# Side-chain replacements in an antibody Fv directed at a Leeia acyl carrier protein

The starting design was an antibody Fv of 232 residues, modelled against an acyl carrier protein from Leeia. All structures and binding effects described here were computed estimates, and only experiment could confirm them.

Target sequence: MTDQTILDHIKQILSENFEIEPERVHAGANLFTEFDLDSIDAVELAIGLQKLTGRRIQPQDFKEVRTVGDVIAAVQQLLAA

Starting design: VH: EVQLVESGGGLVQPDGSLRLSCAVSGYSITSGSYWNWIRQTPGKGLEWVASVTKRGELLYNPSVKGRITISRDGSKNTFYLQMNSLRAEDTAVYYCAKDAIIDFTRMFGVWGQGTLVTVSS VL: DIQLTQSPSSLSASVGDRVTITCRASKSVSILWLNLLNWYQQKPGRAPKLLIYAADSLQSGVPSRFSGSGSGTDFTLTISSLQPEDFATYYCQQSYGEPWTFGQGTKVEIK

Folding the sequences together gives this model.
């Protein structure tokens, strides 16, 4: 799965669950300062990514995640396993 | 730099009313975050009172619901706490605060210096 | 409501001492990898100041002698070498569920 395909799915997750316009979503966008994603949103994001990858999300997969680009990198690591 | 300044505190009679203001500079209150009132008393310590979200949703501690109303004015970049039917237990220092989210964790990141509300007995 | 109970309520210590403050929640404040427990410092006449977020993450500008640990219901704030400026009251605060609640505070006095 390419980084762009992953980004497109992240845009869909953010739009459907958090009402974030897809055009605001880019690799450098900070999840907290730009999108106000909190602990409830983390649960919803994890669910969306499990559906995308077919892989179970582990707590450690998100410990260093701060930007959309970090989410893309975490998804790539899950798929490469 | 984000700054919050409370005003409107003072002495008030029981069953009286008072409106507190929090003037915000360095950040638009309609752009993000929760805008919060937190009070502090010697007996109950720190207590979250109310919040308004960037979308205008109003959140209240059940302990104050029905007597206290939070509101905002985006054109003045100011949010308010209207307190009615005041009681002795409402005597406290009232802080306004902006939340922050870091690593999916919400906290009260920026605080004003507080304004004292005294309800005479 | 989630009650937070701090221990001790107050303590006295010397400059250079290691100080440990605990916070116990009435129910778990952890979800996924997140420990939704924050620590604040308050000096007399001042607003609280954030020290530690998410149980163990140090806020920018806070000295490295402060650290936090814990998960679930049991959390700890540690000051590894107490300094004169650390005289203050310390509060834990949960952001797991509304209403967001604070511990009753721990007053740290310098001998």
């Amino acid at each position: 799965m390419t980084d762009q395909t992953i980004l497109d799915h992240i845009k869909q997750i953010l739009s459907e669950n958090f009402e974030i316009e897809p055009e605001r979503v880019h690799a450098g966008a900070n999840l907290f300062t730009e999108f106000d994603l909190d602990s409830i949103d983390a649960v919803e994001l994890a669910i969306g990514l499990q559906k995308l990858t077919g892989r179970r999300i582990q707590p450690q997969d998100f410990k260093e995640v701060r930007t959309v680009g970090d989410v893309i990198a975490a998804v790539q690591q899950l798929l490469a396993a | 730099e984000v700054q919050l300044v409370e005003s409107g505190g003072g002495l008030v009679q029981p069953d009286g009313s008072l409106r507190l203001s929090c003037a915000v500079s360095g950040y638009s209150i309609t752009s993000g975050s929760y805008w919060n009132w937190i009070r502090q008393t010697p007996g109950k310590g720190l207590e979250w009172v109310a919040s308004v979200t960037k979308r205008g949703e109003l959140l209240y501690n059940p302990s104050v619901k029905g007597r206290i109303t939070i509101s905002r004015d985006g054109s003045k970049n100011t949010f308010y706490l209207q307190m009615n039917s005041l009681r002795a237990e409402d005597t406290a220092v009232y802080y306004c605060a902006k939340d922050a989210i870091i690593d999916f964790t919400r906290m009260f990141g920026v605080w004003g210096q507080g304004t004292l509300v005294t309800v005479s007995s | 409501d989630i009650q937070l109970t701090q221990s001790p309520s107050s303590l006295s210590a010397s400059v250079g001492d290691r100080v440990t403050i605990t916070c116990r929640a009435s129910k778990s404040v952890s979800i996924l990898w997140l420990n939704l427990l924050n620590w604040y410092q308050q000096k007399p006449g001042r607003a609280p100041k954030l020290l530690i977020y998410a149980a163990d993450s140090l806020q920018s500008g806070v000295p490295s002698r402060f650290s936090g640990s814990g998960s679930g219901t049991d959390f700890t704030l540690t000051i590894s070498s107490l300094q004169p400026e650390d005289f203050a009251t310390y509060y834990c605060q949960q952001s797991y569920g509304e209403p967001w609640t604070f511990g009753q505070g721990t007053k740290v006095e310098i001998k």

Residues were numbered sequentially along each chain, without an antibody numbering scheme. CDR-H3 lay over the target's Asp36–Asp38 loop. Heavy Ile101 packed against this loop and target Phe32, while heavy Phe104 touched target Phe32, Leu37, Asp38 and Ala42 and formed a main-chain hydrogen bond with Ser39. Salt bridges joined heavy Lys54, Arg55, Asp103 and Arg106 to target Asp36, Glu19, Arg66 and Asp38, respectively.

In CDR-L1, light Ile31, Leu32, Leu34 and Leu36 lay along the target helix bearing Ser39, Ala42 and Val43, and light Trp33 reached towards target Pro59. Each mutant was made from, and compared with, the best design so far, termed the parent.

## 1. Light Trp33Phe

With light Trp33Phe, predicted binding deteriorated sharply relative to the parent. The tryptophan had rested on target Ala42, Pro59, Phe62 and Lys63, whereas the mutant could not be placed reliably on the target. Phenylalanine preserved aromatic character, but its single ring probably covered too little of this patch.

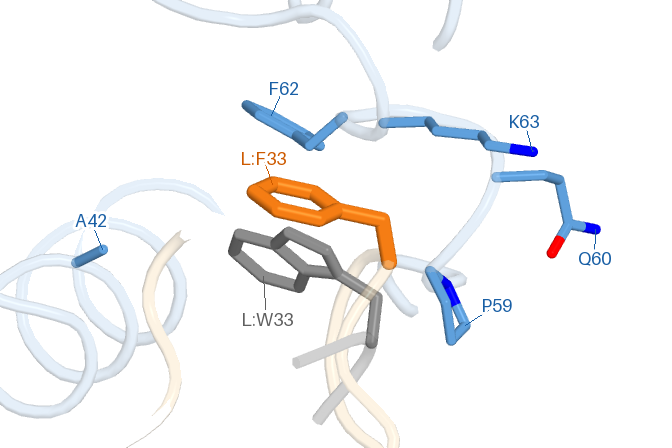
Light Trp33Phe beside target Ala42, Pro59, Gln60, Phe62 and Lys63, with the old side chain gray, the new one orange and target residues blue. Only one of the repeated predictions is pictured each time, with dashes for its possible hydrogen bonds; the text follows the consensus of the predictions, so the two can differ.

## 2. Heavy Ser33Gly

The heavy Ser33Gly mutant appeared to have about the same predicted affinity as the parent. Serine and glycine both merely grazed target Asp36, suggesting that the hydroxyl of this CDR-H1 residue contributed little. The parent was retained.

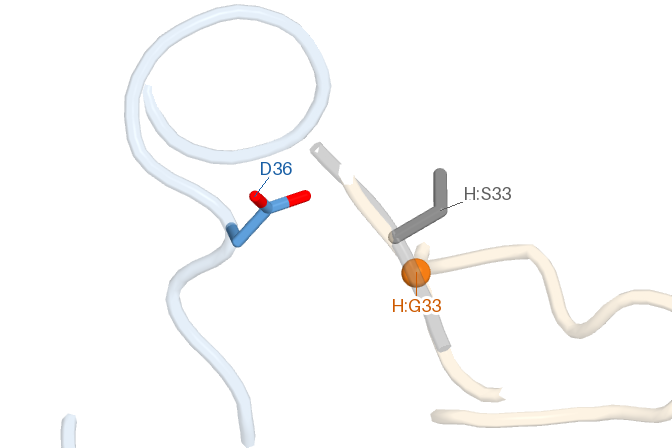
Heavy Ser33Gly near target Asp36.

## 3. Heavy Asp103Glu

The complex bearing heavy Asp103Glu was predicted to be looser than that of the parent. The aspartate had formed a salt bridge with target Arg66, and the mutant gave no dependable binding arrangement. Since the charge was conserved, the extra methylene may have carried the carboxylate out of position.

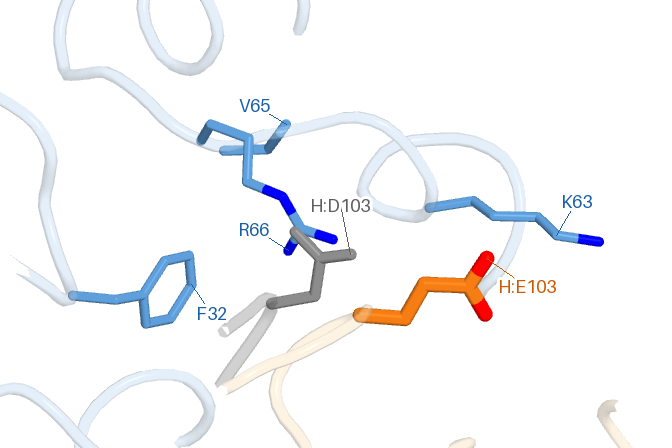
Heavy Asp103Glu with target Phe32, Lys63, Val65 and Arg66.

## 4. Heavy Lys54Arg, Ile101Leu and Asp103Val

Heavy Lys54Arg, Ile101Leu and Asp103Val were evaluated together, and the mutant was predicted to bind far more weakly than the parent. Its position on the target was uncertain. Valine could not reproduce the salt bridge to target Arg66, arginine altered the group facing target Asp36, and leucine reshaped the side chain lying on target Phe32 and the adjacent loop. Their individual effects could not be separated.

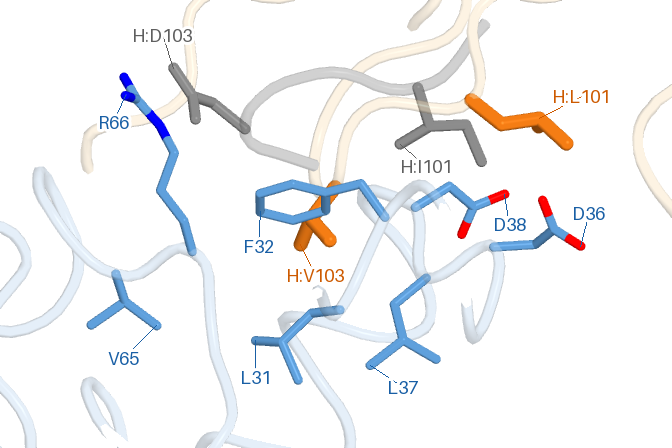
Heavy Ile101Leu and Asp103Val, laid onto the parent's pose, with target Phe32, Asp36, Leu37, Asp38 and Arg66.

## 5. Heavy Phe104Asp

On introducing heavy Phe104Asp, expected affinity fell steeply, and no convincing complex emerged. The parent's ring had packed among target Phe32, Leu37, Asp38 and Ala42. Aspartate removed that nonpolar surface and would have brought a negative charge close to target Asp38, both plausible penalties.

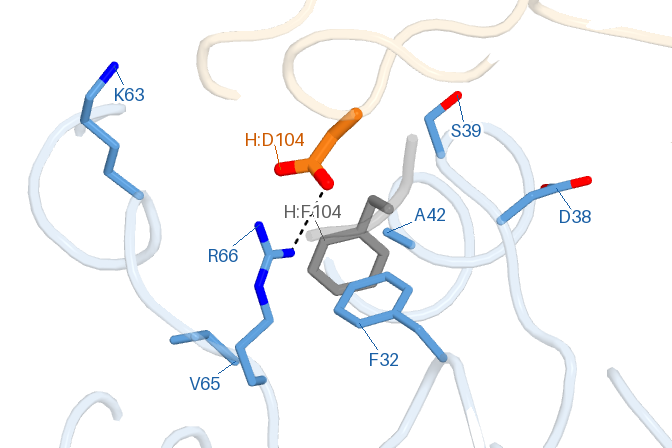
Heavy Phe104Asp with target Phe32, Asp38, Ser39 and Ala42.

## 6. Light Leu36Phe

Light Leu36Phe caused a large deterioration in computed binding. The leucine had packed against target Ser39, but the mutant's contacts could not be established. The larger, rigid ring may have crowded the start of the target helix or disturbed CDR-L1 itself.

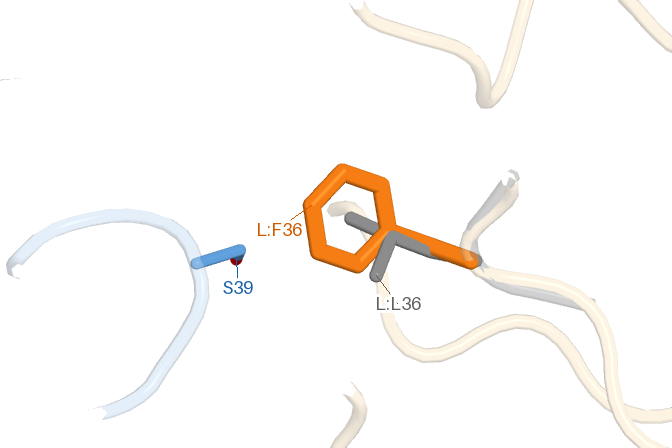
Light Leu36Phe, laid onto the parent's pose, beside target Ser39.

## 7. Heavy Ile101Leu and Phe104Tyr with light Trp33Phe

Combining heavy Ile101Leu and Phe104Tyr with light Trp33Phe gave a much lower predicted affinity than the parent's. Three packing residues changed at once, and no reliable pose remained. Because light Trp33Phe had been very damaging alone, the result said little about the leucine or the tyrosine.

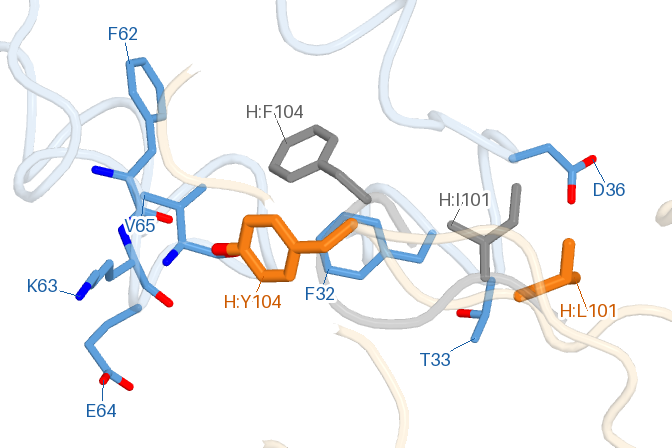
Heavy Phe104Tyr and Ile101Leu, laid onto the parent's pose, with target Phe32, Asp36, Phe62 and Val65.

## 8. Heavy Phe104Met

With heavy Phe104Met, the modelled complex was far looser than the parent's, and its geometry was unresolved. Methionine was hydrophobic but lacked the flat, rigid ring that had met target Phe32 and Leu37. Hydrophobicity alone therefore seemed insufficient here.

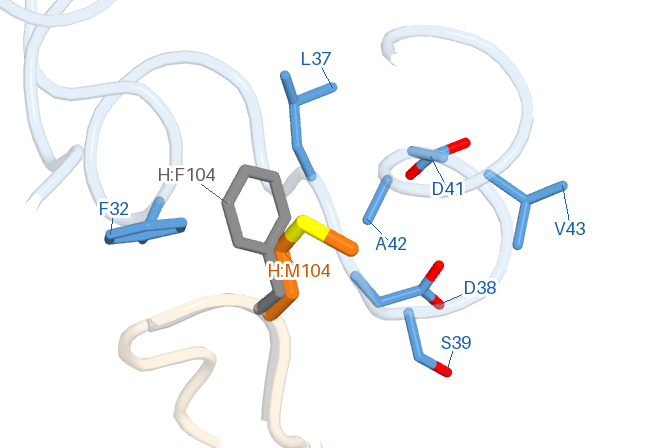
Heavy Phe104Met, laid onto the parent's pose, with target Phe32, Leu37, Asp38 and Ala42.

## 9. Heavy Phe104Trp

When heavy Phe104Trp was evaluated, the mutant was predicted to bind far more strongly, and it became the parent. Tryptophan kept all the phenylalanine's contacts, including the main-chain bond to target Ser39. It also reached target Leu31 and Phe62 and hydrogen-bonded to the Phe62 backbone. The indole probably filled the hydrophobic site more completely while supplying a donor that phenylalanine, methionine and aspartate lacked.

Nearby, light Leu32 gained contact with target Pro59 and light Trp33 with target Gln60, while light Ile31 left target Val43.

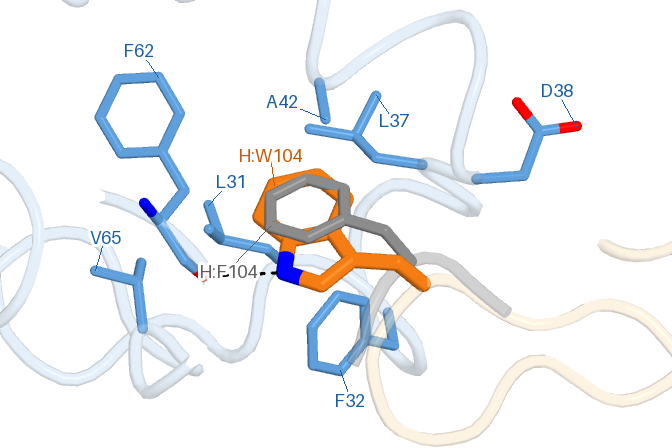
Heavy Phe104Trp among target Leu31, Phe32, Leu37, Ala42, Phe62 and Val65.

## 10. Heavy Gly32Pro

With heavy Gly32Pro, expected affinity rose greatly, and the replacement was carried forward. Glycine had made no consistent contact, and proline only brushed target Phe35 and Asp36, too little to explain the gain directly. Heavy Lys54, however, now packed against target Asp36, hydrogen-bonded to its backbone and formed a salt bridge with target Asp41. Proline may have stiffened CDR-H1 and helped position the neighbouring CDR-H2. The heavy Arg55 bridge to target Glu19 and the light Leu32 contact with target Val43 were lost.

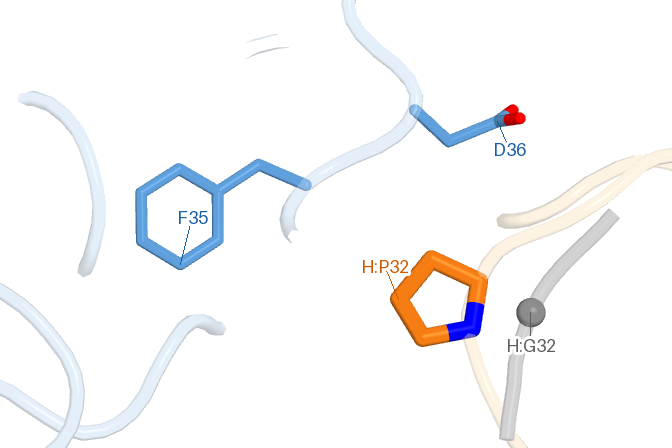
Heavy Gly32Pro near target Phe35 and Asp36.

## 11. Heavy Tyr34Asn and Ile101Val with light Ile31His

With heavy Tyr34Asn, heavy Ile101Val and light Ile31His, predicted binding deteriorated severely and the Fv could not be positioned with confidence. In the parent, heavy Ile101 had packed on target Phe32 and Asp36–Asp38, while the other two residues had only skimmed the target. This mutant alone could not show which replacement was responsible.

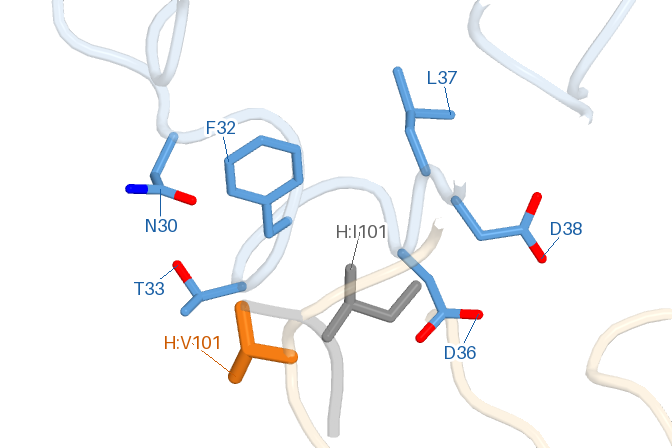
Heavy Ile101Val, laid onto the parent's pose, with target Phe32, Asp36, Leu37 and Asp38.

## 12. Light Ile31His

Light Ile31His alone also appeared, by prediction, to have far lower affinity than the parent. It yielded no trustworthy pose and could have accounted for the preceding loss by itself. The isoleucine's slight contact with target Ser39 and Ile40 did not explain so large an effect. A polar ring may have fitted poorly within the hydrophobic CDR-L1.

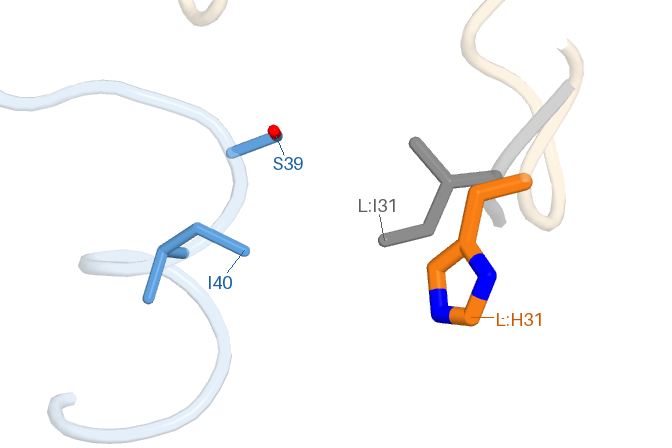
Light Ile31His, laid onto the parent's pose, near target Ser39 and Ile40.

## 13. Heavy Pro32Ser, Ser33Tyr and Asp103Ser

The complex bearing heavy Pro32Ser, Ser33Tyr and Asp103Ser was predicted to be much looser than the parent's. Heavy Ser103 only grazed target Phe32 and Lys63, with no salt bridge to Arg66. Heavy Ser32 remained peripheral, and heavy Tyr33 packed on target Thr33.

Elsewhere, heavy Arg106 lost its hydrogen bond to the target Asp36 backbone, and heavy Arg55 exchanged a backbone bond to target Asn17 for one to Phe18. Light Leu32 and Leu34 regained contact with target Val43 and Ser39, respectively. Losing the proline and the salt bridge plausibly outweighed the added packing, although no replacement was isolated.

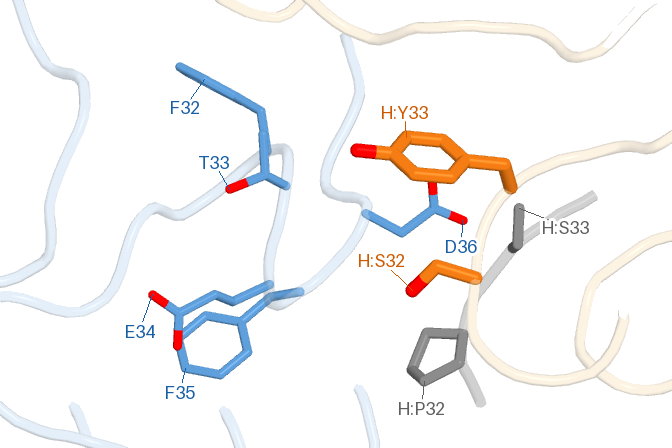
Heavy Pro32Ser and Ser33Tyr beside target Thr33, Glu34, Phe35 and Asp36.

## 14. Heavy Arg106Asn

Heavy Arg106Asn was evaluated and predicted to bind far more weakly than the parent, with no well-defined complex. The arginine had formed salt bridges with target Asp36 and Asp38, packed on Asp38 and hydrogen-bonded to the Asp36 backbone. Asparagine presumably lacked both the reach and the charge to engage this acidic loop.

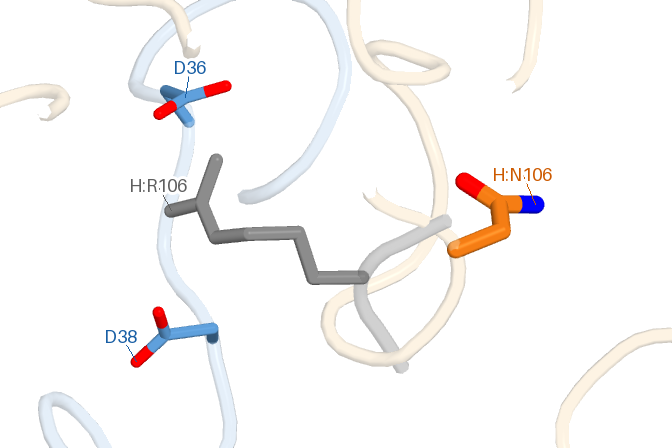
Heavy Arg106Asn, laid onto the parent's pose, with target Asp36 and Asp38.

## 15. Heavy Asp99Ser and Ile101Val with light Trp100Tyr

With heavy Asp99Ser, heavy Ile101Val and light Trp100Tyr, expected affinity increased, and all three were kept. Valine preserved the isoleucine's contacts with target Phe32 and Asp36–Asp38, and neither of the other positions touched the target consistently before or after. Heavy Trp104 gained a hydrogen bond to the target Val65 backbone, and light Trp33 recovered contact with target Phe62. Removing a negative charge near an acidic surface, or subtly repacking the loops, may have helped, but no single replacement could be credited.

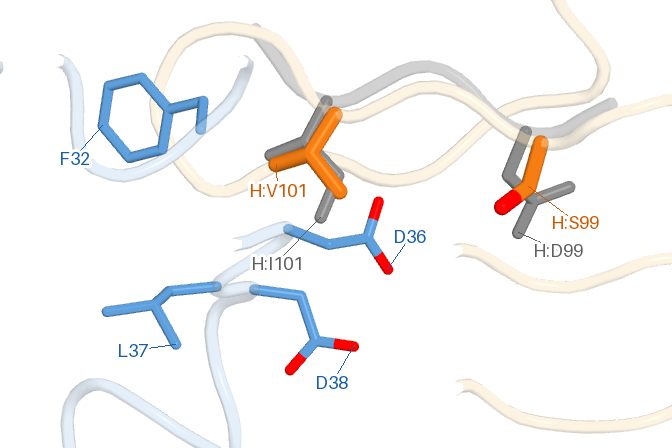
Heavy Ile101Val and Asp99Ser with target Phe32, Asp36, Leu37 and Asp38.

## The resulting design and what the predictions favored

Mutant 15 was the best design overall, carrying heavy Gly32Pro, Asp99Ser, Ile101Val and Phe104Trp with light Trp100Tyr. Its interface was modelled with confidence, and its predicted binding was far stronger than that of the starting design.

Final design: VH: EVQLVESGGGLVQPDGSLRLSCAVSGYSITSPSYWNWIRQTPGKGLEWVASVTKRGELLYNPSVKGRITISRDGSKNTFYLQMNSLRAEDTAVYYCAKSAVIDWTRMFGVWGQGTLVTVSS VL: DIQLTQSPSSLSASVGDRVTITCRASKSVSILWLNLLNWYQQKPGRAPKLLIYAADSLQSGVPSRFSGSGSGTDFTLTISSLQPEDFATYYCQQSYGEPYTFGQGTKVEIK

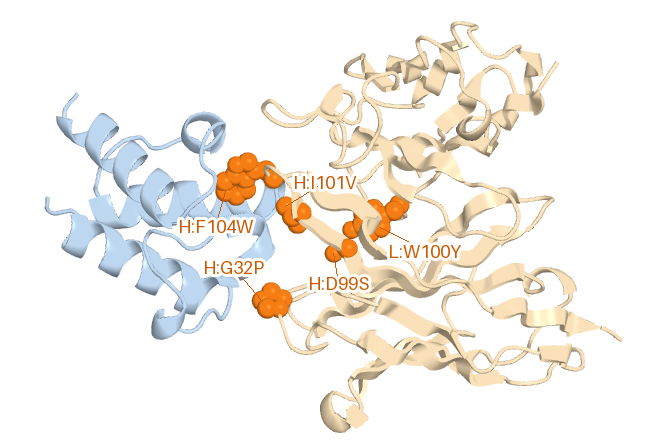
The whole final complex, with the target pale blue, the binder pale orange and side chains differing from the start shown as orange spheres.

The predictions favored two tryptophans. Heavy Trp104 occupied the site lined by target Leu31, Phe32, Leu37, Ala42, Phe62 and Val65, combining broad packing with hydrogen bonds to the target backbone. Light Trp33 covered target Pro59, Gln60, Phe62 and Lys63. Beside them, a β-branched residue at heavy 101 suited target Phe32 and the adjoining loop, and proline at heavy 32 appeared to help indirectly.

Around this core, the predictions favored complementary charges: heavy Arg106 against target Asp36 and Asp38, heavy Lys54 and Arg55 towards target Asp41, with Arg55 also reaching Glu44, and the short heavy Asp103 against target Arg66. They disfavored smaller side chains in place of either tryptophan, asparagine at heavy 106, glutamate at heavy 103, and histidine or phenylalanine in place of the aliphatic light Ile31 and Leu36, respectively.